The starting design was a 121-residue nanobody (VHH) directed at a putative pterin-4-alpha-carbinolamine dehydratase from Paracidovorax citrulli. How it sat on this target was uncertain, as it could not be placed with confidence.

Target sequence: MTSSSMLTKKDWSAHARRALSPTEIVTRLADLQGWALSGDGAAVAIEKTYRFANYYETISFVNAVAFIANAQDHHPDLSVHYDRCVVRLNTHDVKGISTTDLECAARFDALLAASE

Starting nanobody sequence: DVQLVESGGGLVQAGGSLRLSCAASGFTFSTLTEYWGRQAPGKGREWVSDIDPSGGTTYYASSVKGRFTISRDNAKNTLYLQMNNLKPEDTALYYCVKLVRGSSFFLSFVWGQGTQVTVSS

Computed backbone of the complex, before any changes:
């Protein structure tokens, strides 16, 4: 009987991601200005609207979001308008919100932060 | 025009170390998230690491975590990648990407031309 590498790999993968409890989410959102819960059940997400002066600025932000989403292999739902972009994040395979969603939210906010 | 200049690549033996730099020249409006990527022969481009504007939060690809360290010096507009315990699999063209913000919050990516790292056995 082989000591299949599948057992080792499954153990590692199974511990990578889980749905956060409501308490964990609220605690983490306290540090994410403008992000809030939306939806319920399996459709629950965290959501933020980013606002801009015109479509040029809005689209440039969308392109930067796409770069981060591809790098993290985790993609938000986007609603893109002339002067705003609504970003929604959740984690489908855990049917809720994971730390990955919160990390993405922080990385999207950082796109607009200036260094001091 | 803004240009990114990578340096620090070269030929190194396995187990060795290199420190890559990526410096901006020309005018930049602000410093935002910065990235290292690489492209090995016959492979697609691979994200390696990135760092937030403050330098306080870093991310790494699993293949380099624990061996590579990204850092930035915002006063010098310079991004660094310290590469330790290099392996032949790390042989690639390494390039930086800086996200910059122009006037009126227009975001754009500026790409370096890359610096070659070759790790011999």
């Amino acid at each position: 009987m082989t000591s299949s590498s599948m057992l080792t790999k499954k153990d590692w993968s199974a511990h990578a991601r889980r749905a956060l409890s409501p308490t964990e989410i609220v605690t983490r959102l306290a540090d994410l200005q403008g992000w809030a819960l939306s939806g319920d059940g399996a459709a629950v997400a965290i959501e933020k609207t980013y606002r801009f002066a015109n479509y040029y600025e809005t689209i440039s932000f969308v392109n930067a979001v796409a770069f981060i989403a591809n790098a993290q292999d985790h993609h938000p739902d986007l609603s893109v308008h002339y002067d705003r972009c609504v970003v929604r994040l959740n984690t489908h395979d855990v049917k809720g919100i994971s730390t990955t969603d919160l990390e993405c939210a922080a990385r999207f906010d950082a796109l607009l932060a200036a260094s001091e | 025009d803004v240009q990114l200049v990578e340096s620090g690549g070269g030929l190194v033996q396995a187990g060795g170390s290199l420190r890559l730099s990526c410096a901006a020249s020309g005018f930049t409006f602000s410093t935002l998230t910065e990235y290292w990527g690489r492209q090995a022969p016959g492979k697609g481009r691979e994200w390696v690491s990135d760092i937030d504007p403050s330098g306080g939060t870093t991310y790494y690809a699993s293949s380099v975590k624990g061996r590579f360290t990204i850092s930035r010096d915002n006063a010098k507009n310079t991004l660094y990648l310290q590469m330790n315990n290099l392996k032949p699999e790390d042989t690639a063209l390494y390039y930086c990407v800086k996200l910059v913000r122009g006037s009126s919050f227009f975001l754009s990516f500026v790409w370096g031309q890359g610096t070659q790292v070759t790790v011999s056995s």

Structures and outcomes alike were computed, so each comparison rested on a predicted interface and not on an experiment. Residues were numbered sequentially along each chain, without an antibody numbering scheme. Each variant carried one swap in the nanobody and was compared with the best design up to that point, called the reference.

The first swap, F106I, replaced a CDR3 phenylalanine whose partners in the starting design were unknown. It made predicted binding stronger, and the variant became the reference. The nanobody now adopted a defined pose, with I106 against E57 on a target helix. The smaller hydrophobic side chain may have fitted there more easily than the ring.

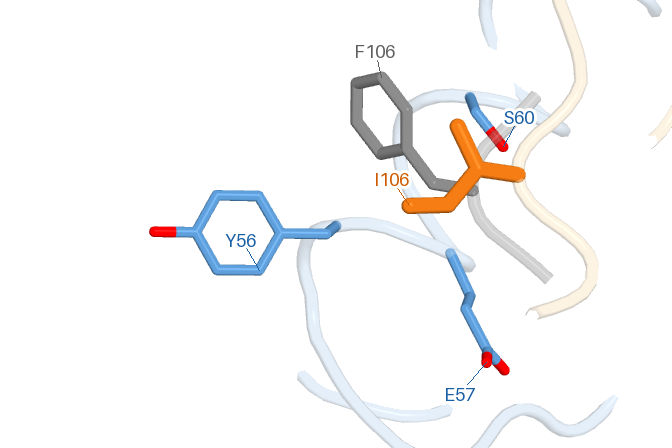
F106I is shown with the old side chain in gray, the new one in orange, and target residues Y56, E57 and S60 in blue. Only one of the repeated predictions is pictured each time, with dashes for its possible hydrogen bonds; the text goes by what most predictions agree on, which may be fewer bonds.

In CDR2, D50 formed a salt bridge with target R107. When D50W was introduced into the reference, modelled binding declined sharply. The variant had no reliable placement, probably because the bulky, neutral indole removed a charge pair and demanded more room.

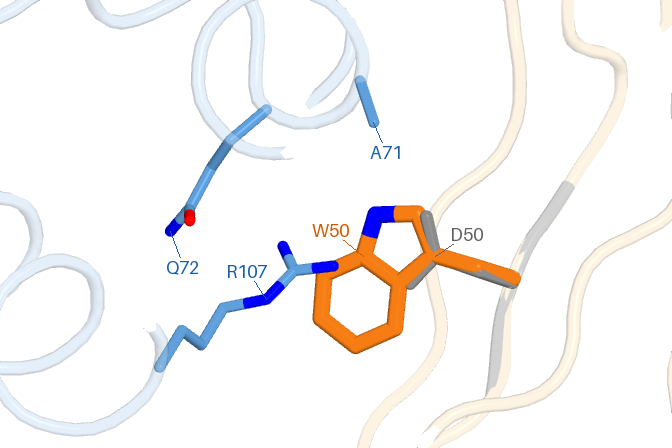
D50W is laid onto the earlier design's pose, beside target A71, Q72 and R107.

F109Q altered a CDR3 ring that rested on A64 and F67 of a target helix. The swap seemed to diminish predicted affinity greatly, and the pose became uncertain. A polar amide was presumably a poor substitute against a methyl group and an aromatic ring.

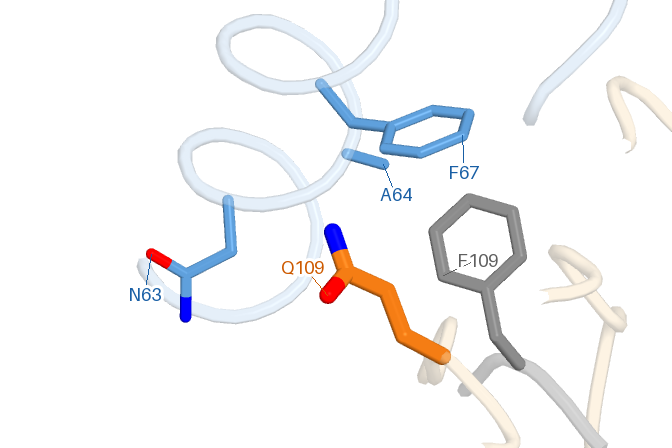
F109Q is shown with target N63, A64 and F67.

F109Y kept the ring that met target A64 and F67 and added a hydroxyl. Its computed effect on binding was unfavorable, though less so than that of glutamine. No dependable pose emerged. The two swaps together suggested that this patch preferred a wholly nonpolar side chain.

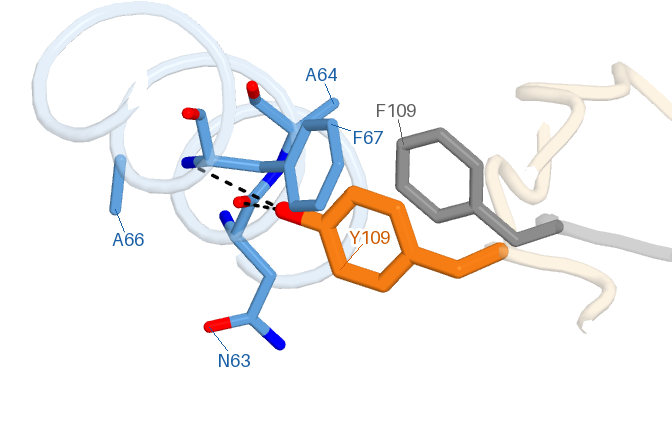
F109Y is shown with target N63, A64, A66 and F67.

S104 in CDR3 only grazed target E57. Carrying S104V, the nanobody was expected to attach less firmly, and its position on the target was unresolved. So light a contact did not explain the loss, although a β-branched residue might have restricted the shape of the loop.

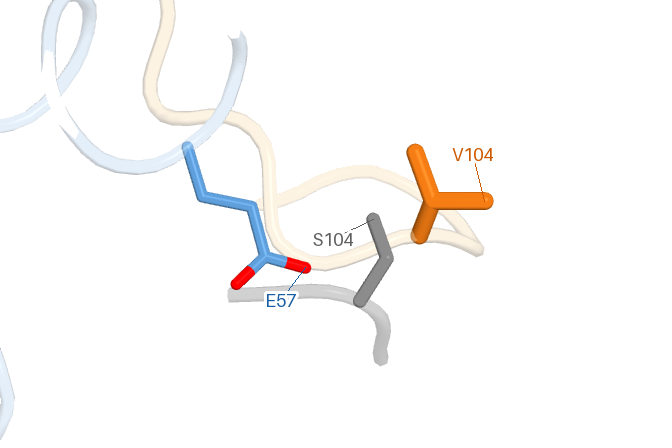
S104V is shown beside target E57.

T33V exchanged a hydroxyl for a methyl group at a CDR1 position with no persistent target contact. It made predicted binding weaker and left the pose in doubt. The contacts offered no reason, but the hydroxyl may have served a structural role within the nanobody.

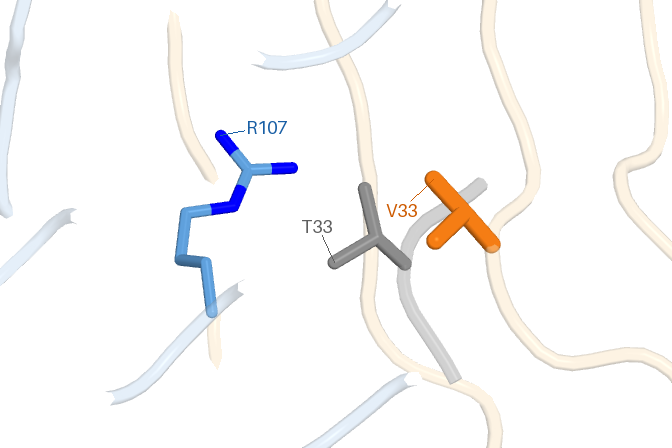
T33V is shown with target R107.

L107 in CDR3 lay against target S60 and F61, and its backbone hydrogen-bonded to that serine. With L107R introduced, modelled binding declined, and the nanobody could not be placed reliably. Bringing a charged group into a largely nonpolar site probably carried a desolvation cost.

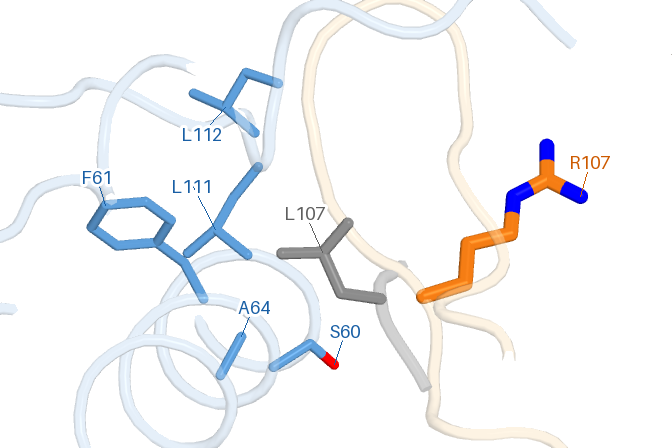
L107R is shown among target S60, F61, A64, L111 and L112.

S104I put a larger hydrophobic residue in place of the serine that brushed target E57. It appeared to diminish predicted affinity, and no clear pose was obtained. Isoleucine and valine are both nonpolar and β-branched, and either property could have suited this part of the loop poorly.

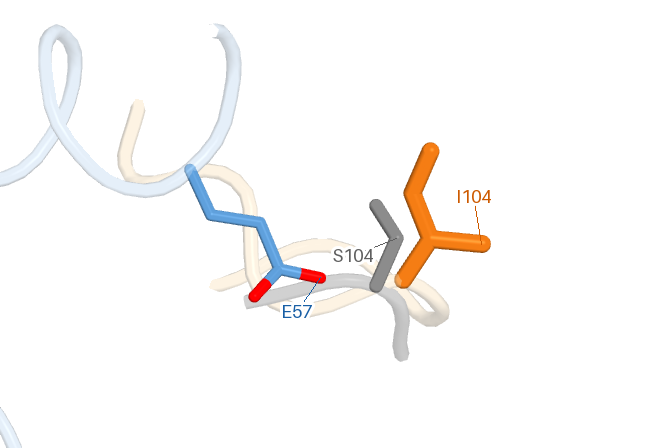
S104I is shown beside target E57.

Y35T shortened a CDR1 side chain that packed against target F67 and I68. The computed effect on binding was strongly unfavorable, with no settled arrangement of the complex. Threonine was probably too short to cover this hydrophobic pair as the ring had.

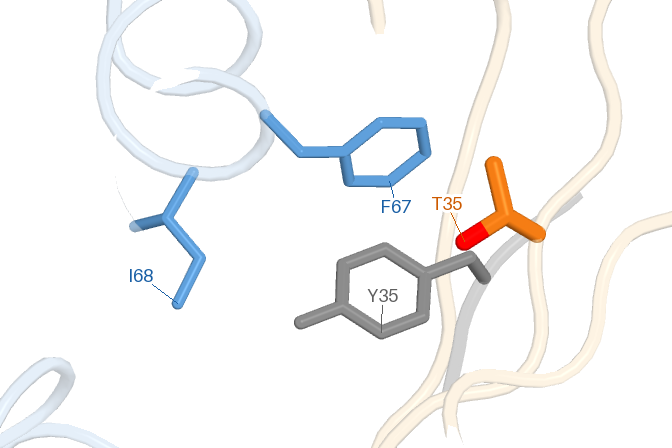
Y35T is shown with target F67 and I68.

L32, also in CDR1, had no consistent partner on the target. Carrying L32N, the nanobody was predicted to attach more firmly, and this variant became the reference. N32 itself only skimmed target S115, but hydrogen bonds appeared from the backbone of nanobody T28 to target E116 and from nanobody K98 to the backbone of target S115. A polar residue here may have let the target's C-terminal tail settle against the nanobody.

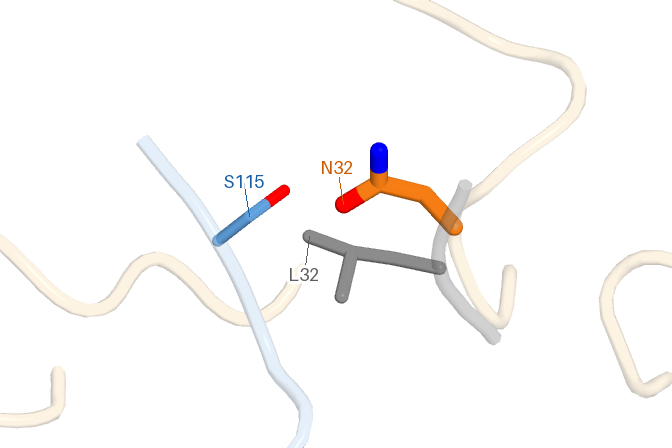
L32N is shown near target S115, with the earlier nanobody laid onto the new pose.

L107I moved the branch point of the leucine that contacted target S60 and F61. It made modelled binding weaker. I107 kept both contacts and the backbone hydrogen bond, but nanobody T28, Y35 and R101 lost their contacts with target E116, F67 and A114, respectively. The altered shape may have shifted the wider interface, implying that hydrophobicity alone was insufficient here.

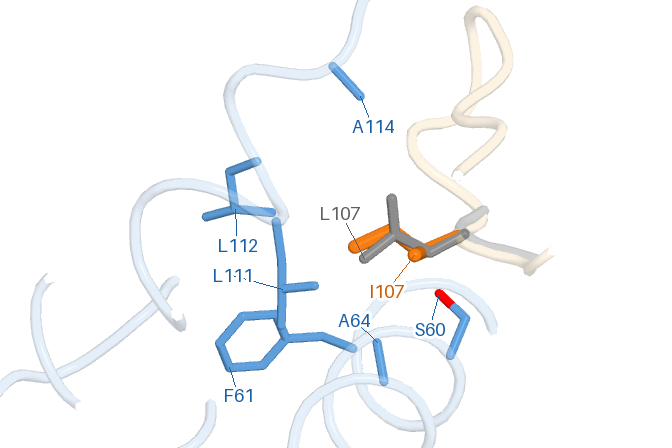
L107I is shown among target S60, F61, A64, L111, L112 and A114.

K98 in CDR3 donated a hydrogen bond to the backbone of target S115. When K98Q was introduced, predicted binding held about steady, and the reference kept its lysine. Q98 made no lasting target contact, which suggested that this bond contributed little by itself.

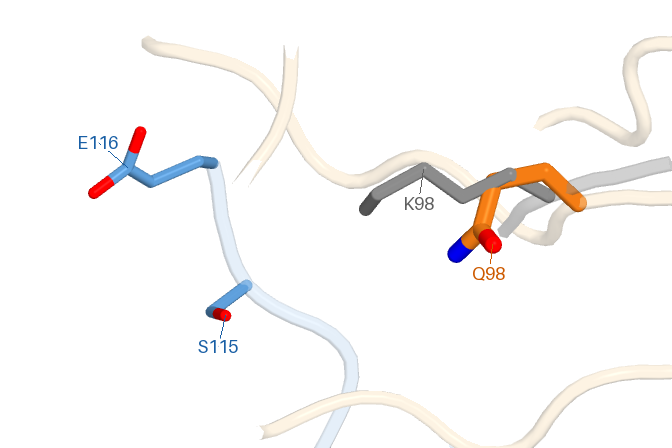
K98Q is shown with target S115 and E116.

L107S placed a small polar residue where leucine had met target S60 and F61. It seemed to diminish computed affinity severely, and the pose was no longer well defined. Serine probably left most of the nonpolar site unfilled.

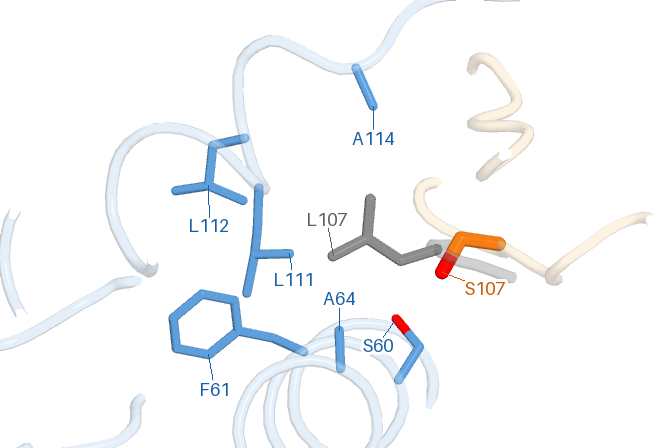
L107S is laid onto the earlier design's pose, among target S60, F61, A64, L111, L112 and A114.

F105G removed a CDR3 ring that leaned on target E57. Its predicted effect on binding was favorable, and the swap was carried forward. G105 made only glancing contact with target E57 and S60. Elsewhere, nanobody V100 gained packing against target E116, and nanobody R101 formed a backbone-to-backbone hydrogen bond with target S115, while the bond from nanobody T28 to target E116 disappeared. Less bulk or more backbone freedom may have allowed CDR3 to lie closer along the tail.

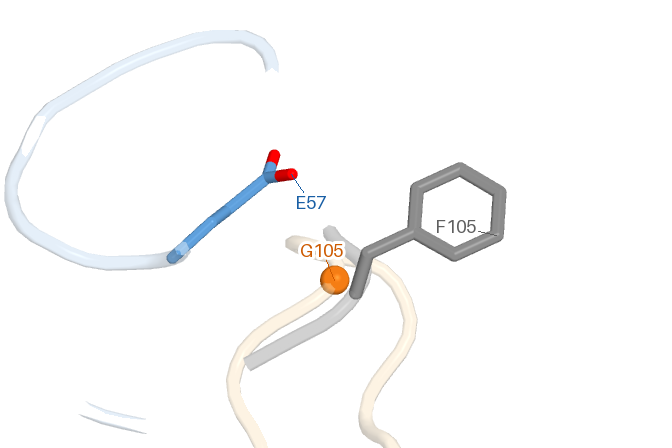
F105G is shown beside target E57.

L107F enlarged the side chain resting on target S60 and F61. With this swap, the nanobody was expected to attach more firmly, and the variant became the reference. F107 retained those contacts and the backbone hydrogen bond, and it also reached target F52, L112 and A114. Nanobody L99 gained contact with target A64, and nanobody R101 formed a salt bridge with target E57 while losing a hydrogen bond to the backbone of target L112. Nanobody I106 no longer packed against target E57. The flat, nonpolar ring probably filled the site more completely than the other residues tried there.

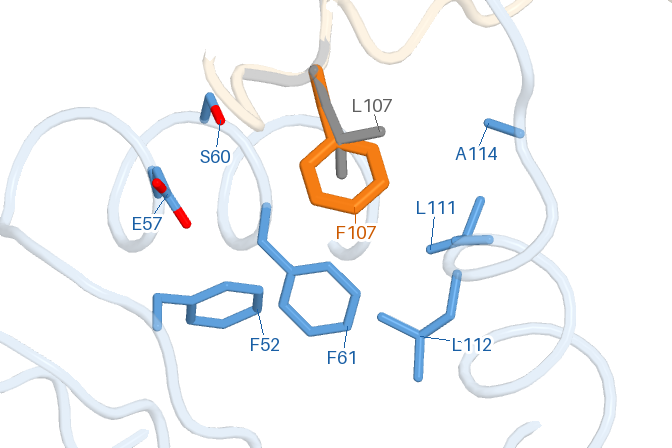
L107F is shown among target F52, E57, S60, F61, L111, L112 and A114.

Y35H substituted a smaller, more polar ring for the tyrosine lying on target F67. It made predicted binding much weaker. H35 still met that residue, and contacts were added from nanobody Y59 to target Q72 and from nanobody F107 to target A64 and L111. However, nanobody N32 lost a hydrogen bond to target S115, and nanobody L99 and R101 both left target A114. The tyrosine may have helped hold the nanobody in an orientation that engaged the tail.

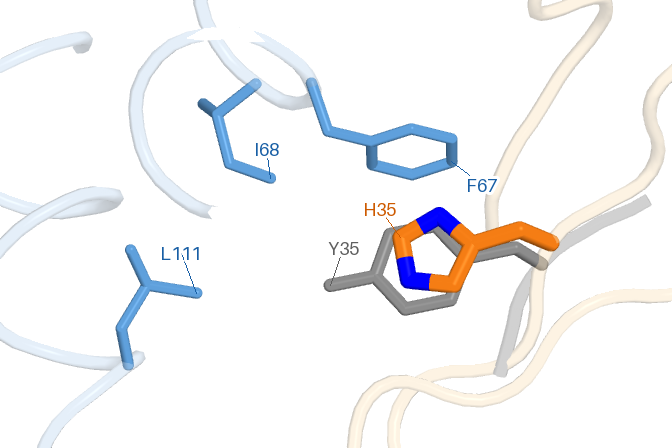
Y35H is shown with target F67, I68 and L111.

In the reference, nanobody I106 now rested on target Y56. When I106E was introduced, modelled binding declined steeply. E106 made only marginal contact with target Y56, E57 and S60, and nanobody V100 parted from target E116. Lost hydrophobic packing and repulsion from target E57 were both plausible causes.

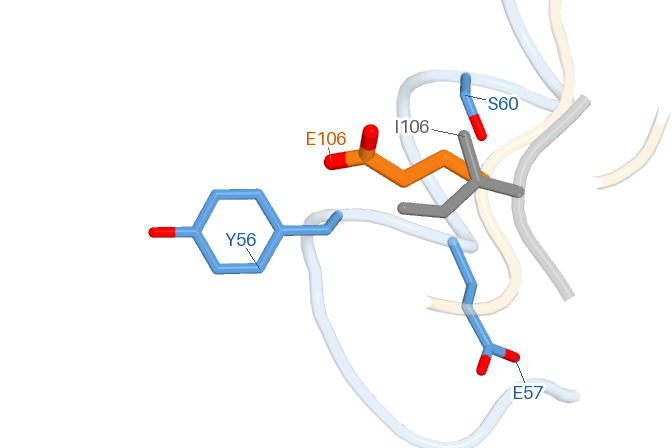
I106E is shown with target Y56, E57 and S60.

Y35K replaced the tyrosine on target F67 with a flexible, charged chain. According to the model, it probably lowered affinity by a wide margin. K35 maintained that contact, and nanobody I106 and F107 gained packing against target E57 and L111, respectively. Yet nanobody N32 and K98 lost hydrogen bonds to target S115, and nanobody L99 lost target A114. Taken with threonine and histidine, this result pointed to a need for the size and shape of the tyrosine ring.

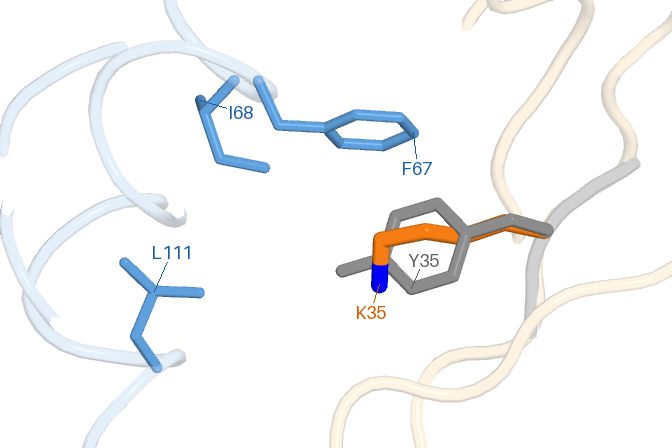
Y35K is shown with target F67, I68 and L111.

L99 in CDR3 sat among target A64, L111 and A114. Carrying L99M, the nanobody was predicted to attach far less firmly. M99 touched the same residues, but nanobody R101 and F107 both lost target A114, while F107 gained target L111. These modest shifts did not fully explain so large a loss, although the branched leucine may have braced its neighbors better than a flexible methionine.

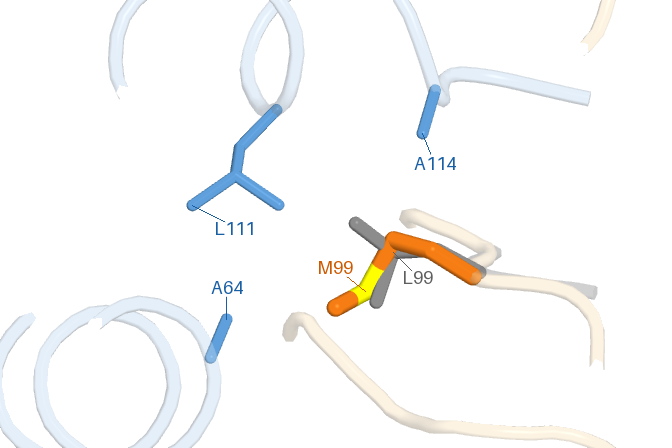
L99M is shown with target A64, L111 and A114.

The best design overall carried L32N/F105G/F106I/L107F. It ranked far above the start in predicted binding, and its interface was modelled with confidence.

Final nanobody sequence: DVQLVESGGGLVQAGGSLRLSCAASGFTFSTNTEYWGRQAPGKGREWVSDIDPSGGTTYYASSVKGRFTISRDNAKNTLYLQMNNLKPEDTALYYCVKLVRGSSGIFSFVWGQGTQVTVSS

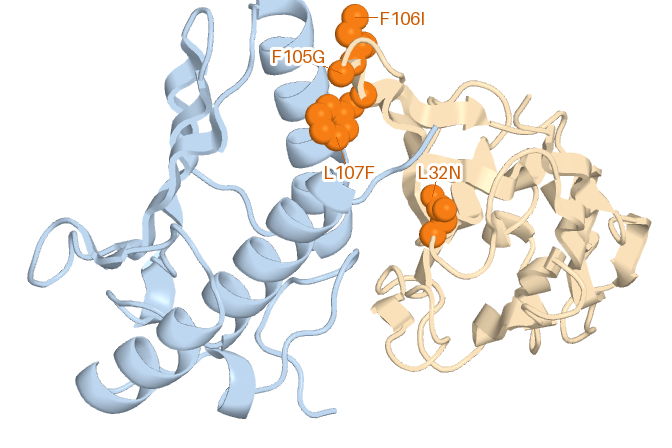
The whole final complex is shown with the target in pale blue, the nanobody in pale orange, and the side chains that differ from the start as orange spheres.

The predictions favored a binder that covered the target's helical surface with closely fitting hydrophobic side chains. In CDR3, this meant phenylalanine at 107 against target F52, F61 and L112, phenylalanine at 109 on target A64 and F67, leucine at 99 among target A64, L111 and A114, and isoleucine at 106 on target Y56. In CDR1, tyrosine was preferred at 35, where it shared target F67 with the untested framework residue W47.

Around this core, the predictions favored an aspartate at nanobody position 50 to pair with target R107, and the final model also paired nanobody R101 with target E57. Asparagine at nanobody position 32 and glycine at 105 accompanied new contacts with target S115 and E116, whereas position 98 tolerated glutamine. The predictions argued against polar or charged replacements at nanobody positions 106, 107 and 109, giving up the tyrosine at 35, tryptophan at 50, and β-branched hydrophobic residues at 104. Even the conservative swaps T33V, L99M, L107I and F109Y reduced predicted binding, suggesting that this interface depended on precise side-chain shape and polarity.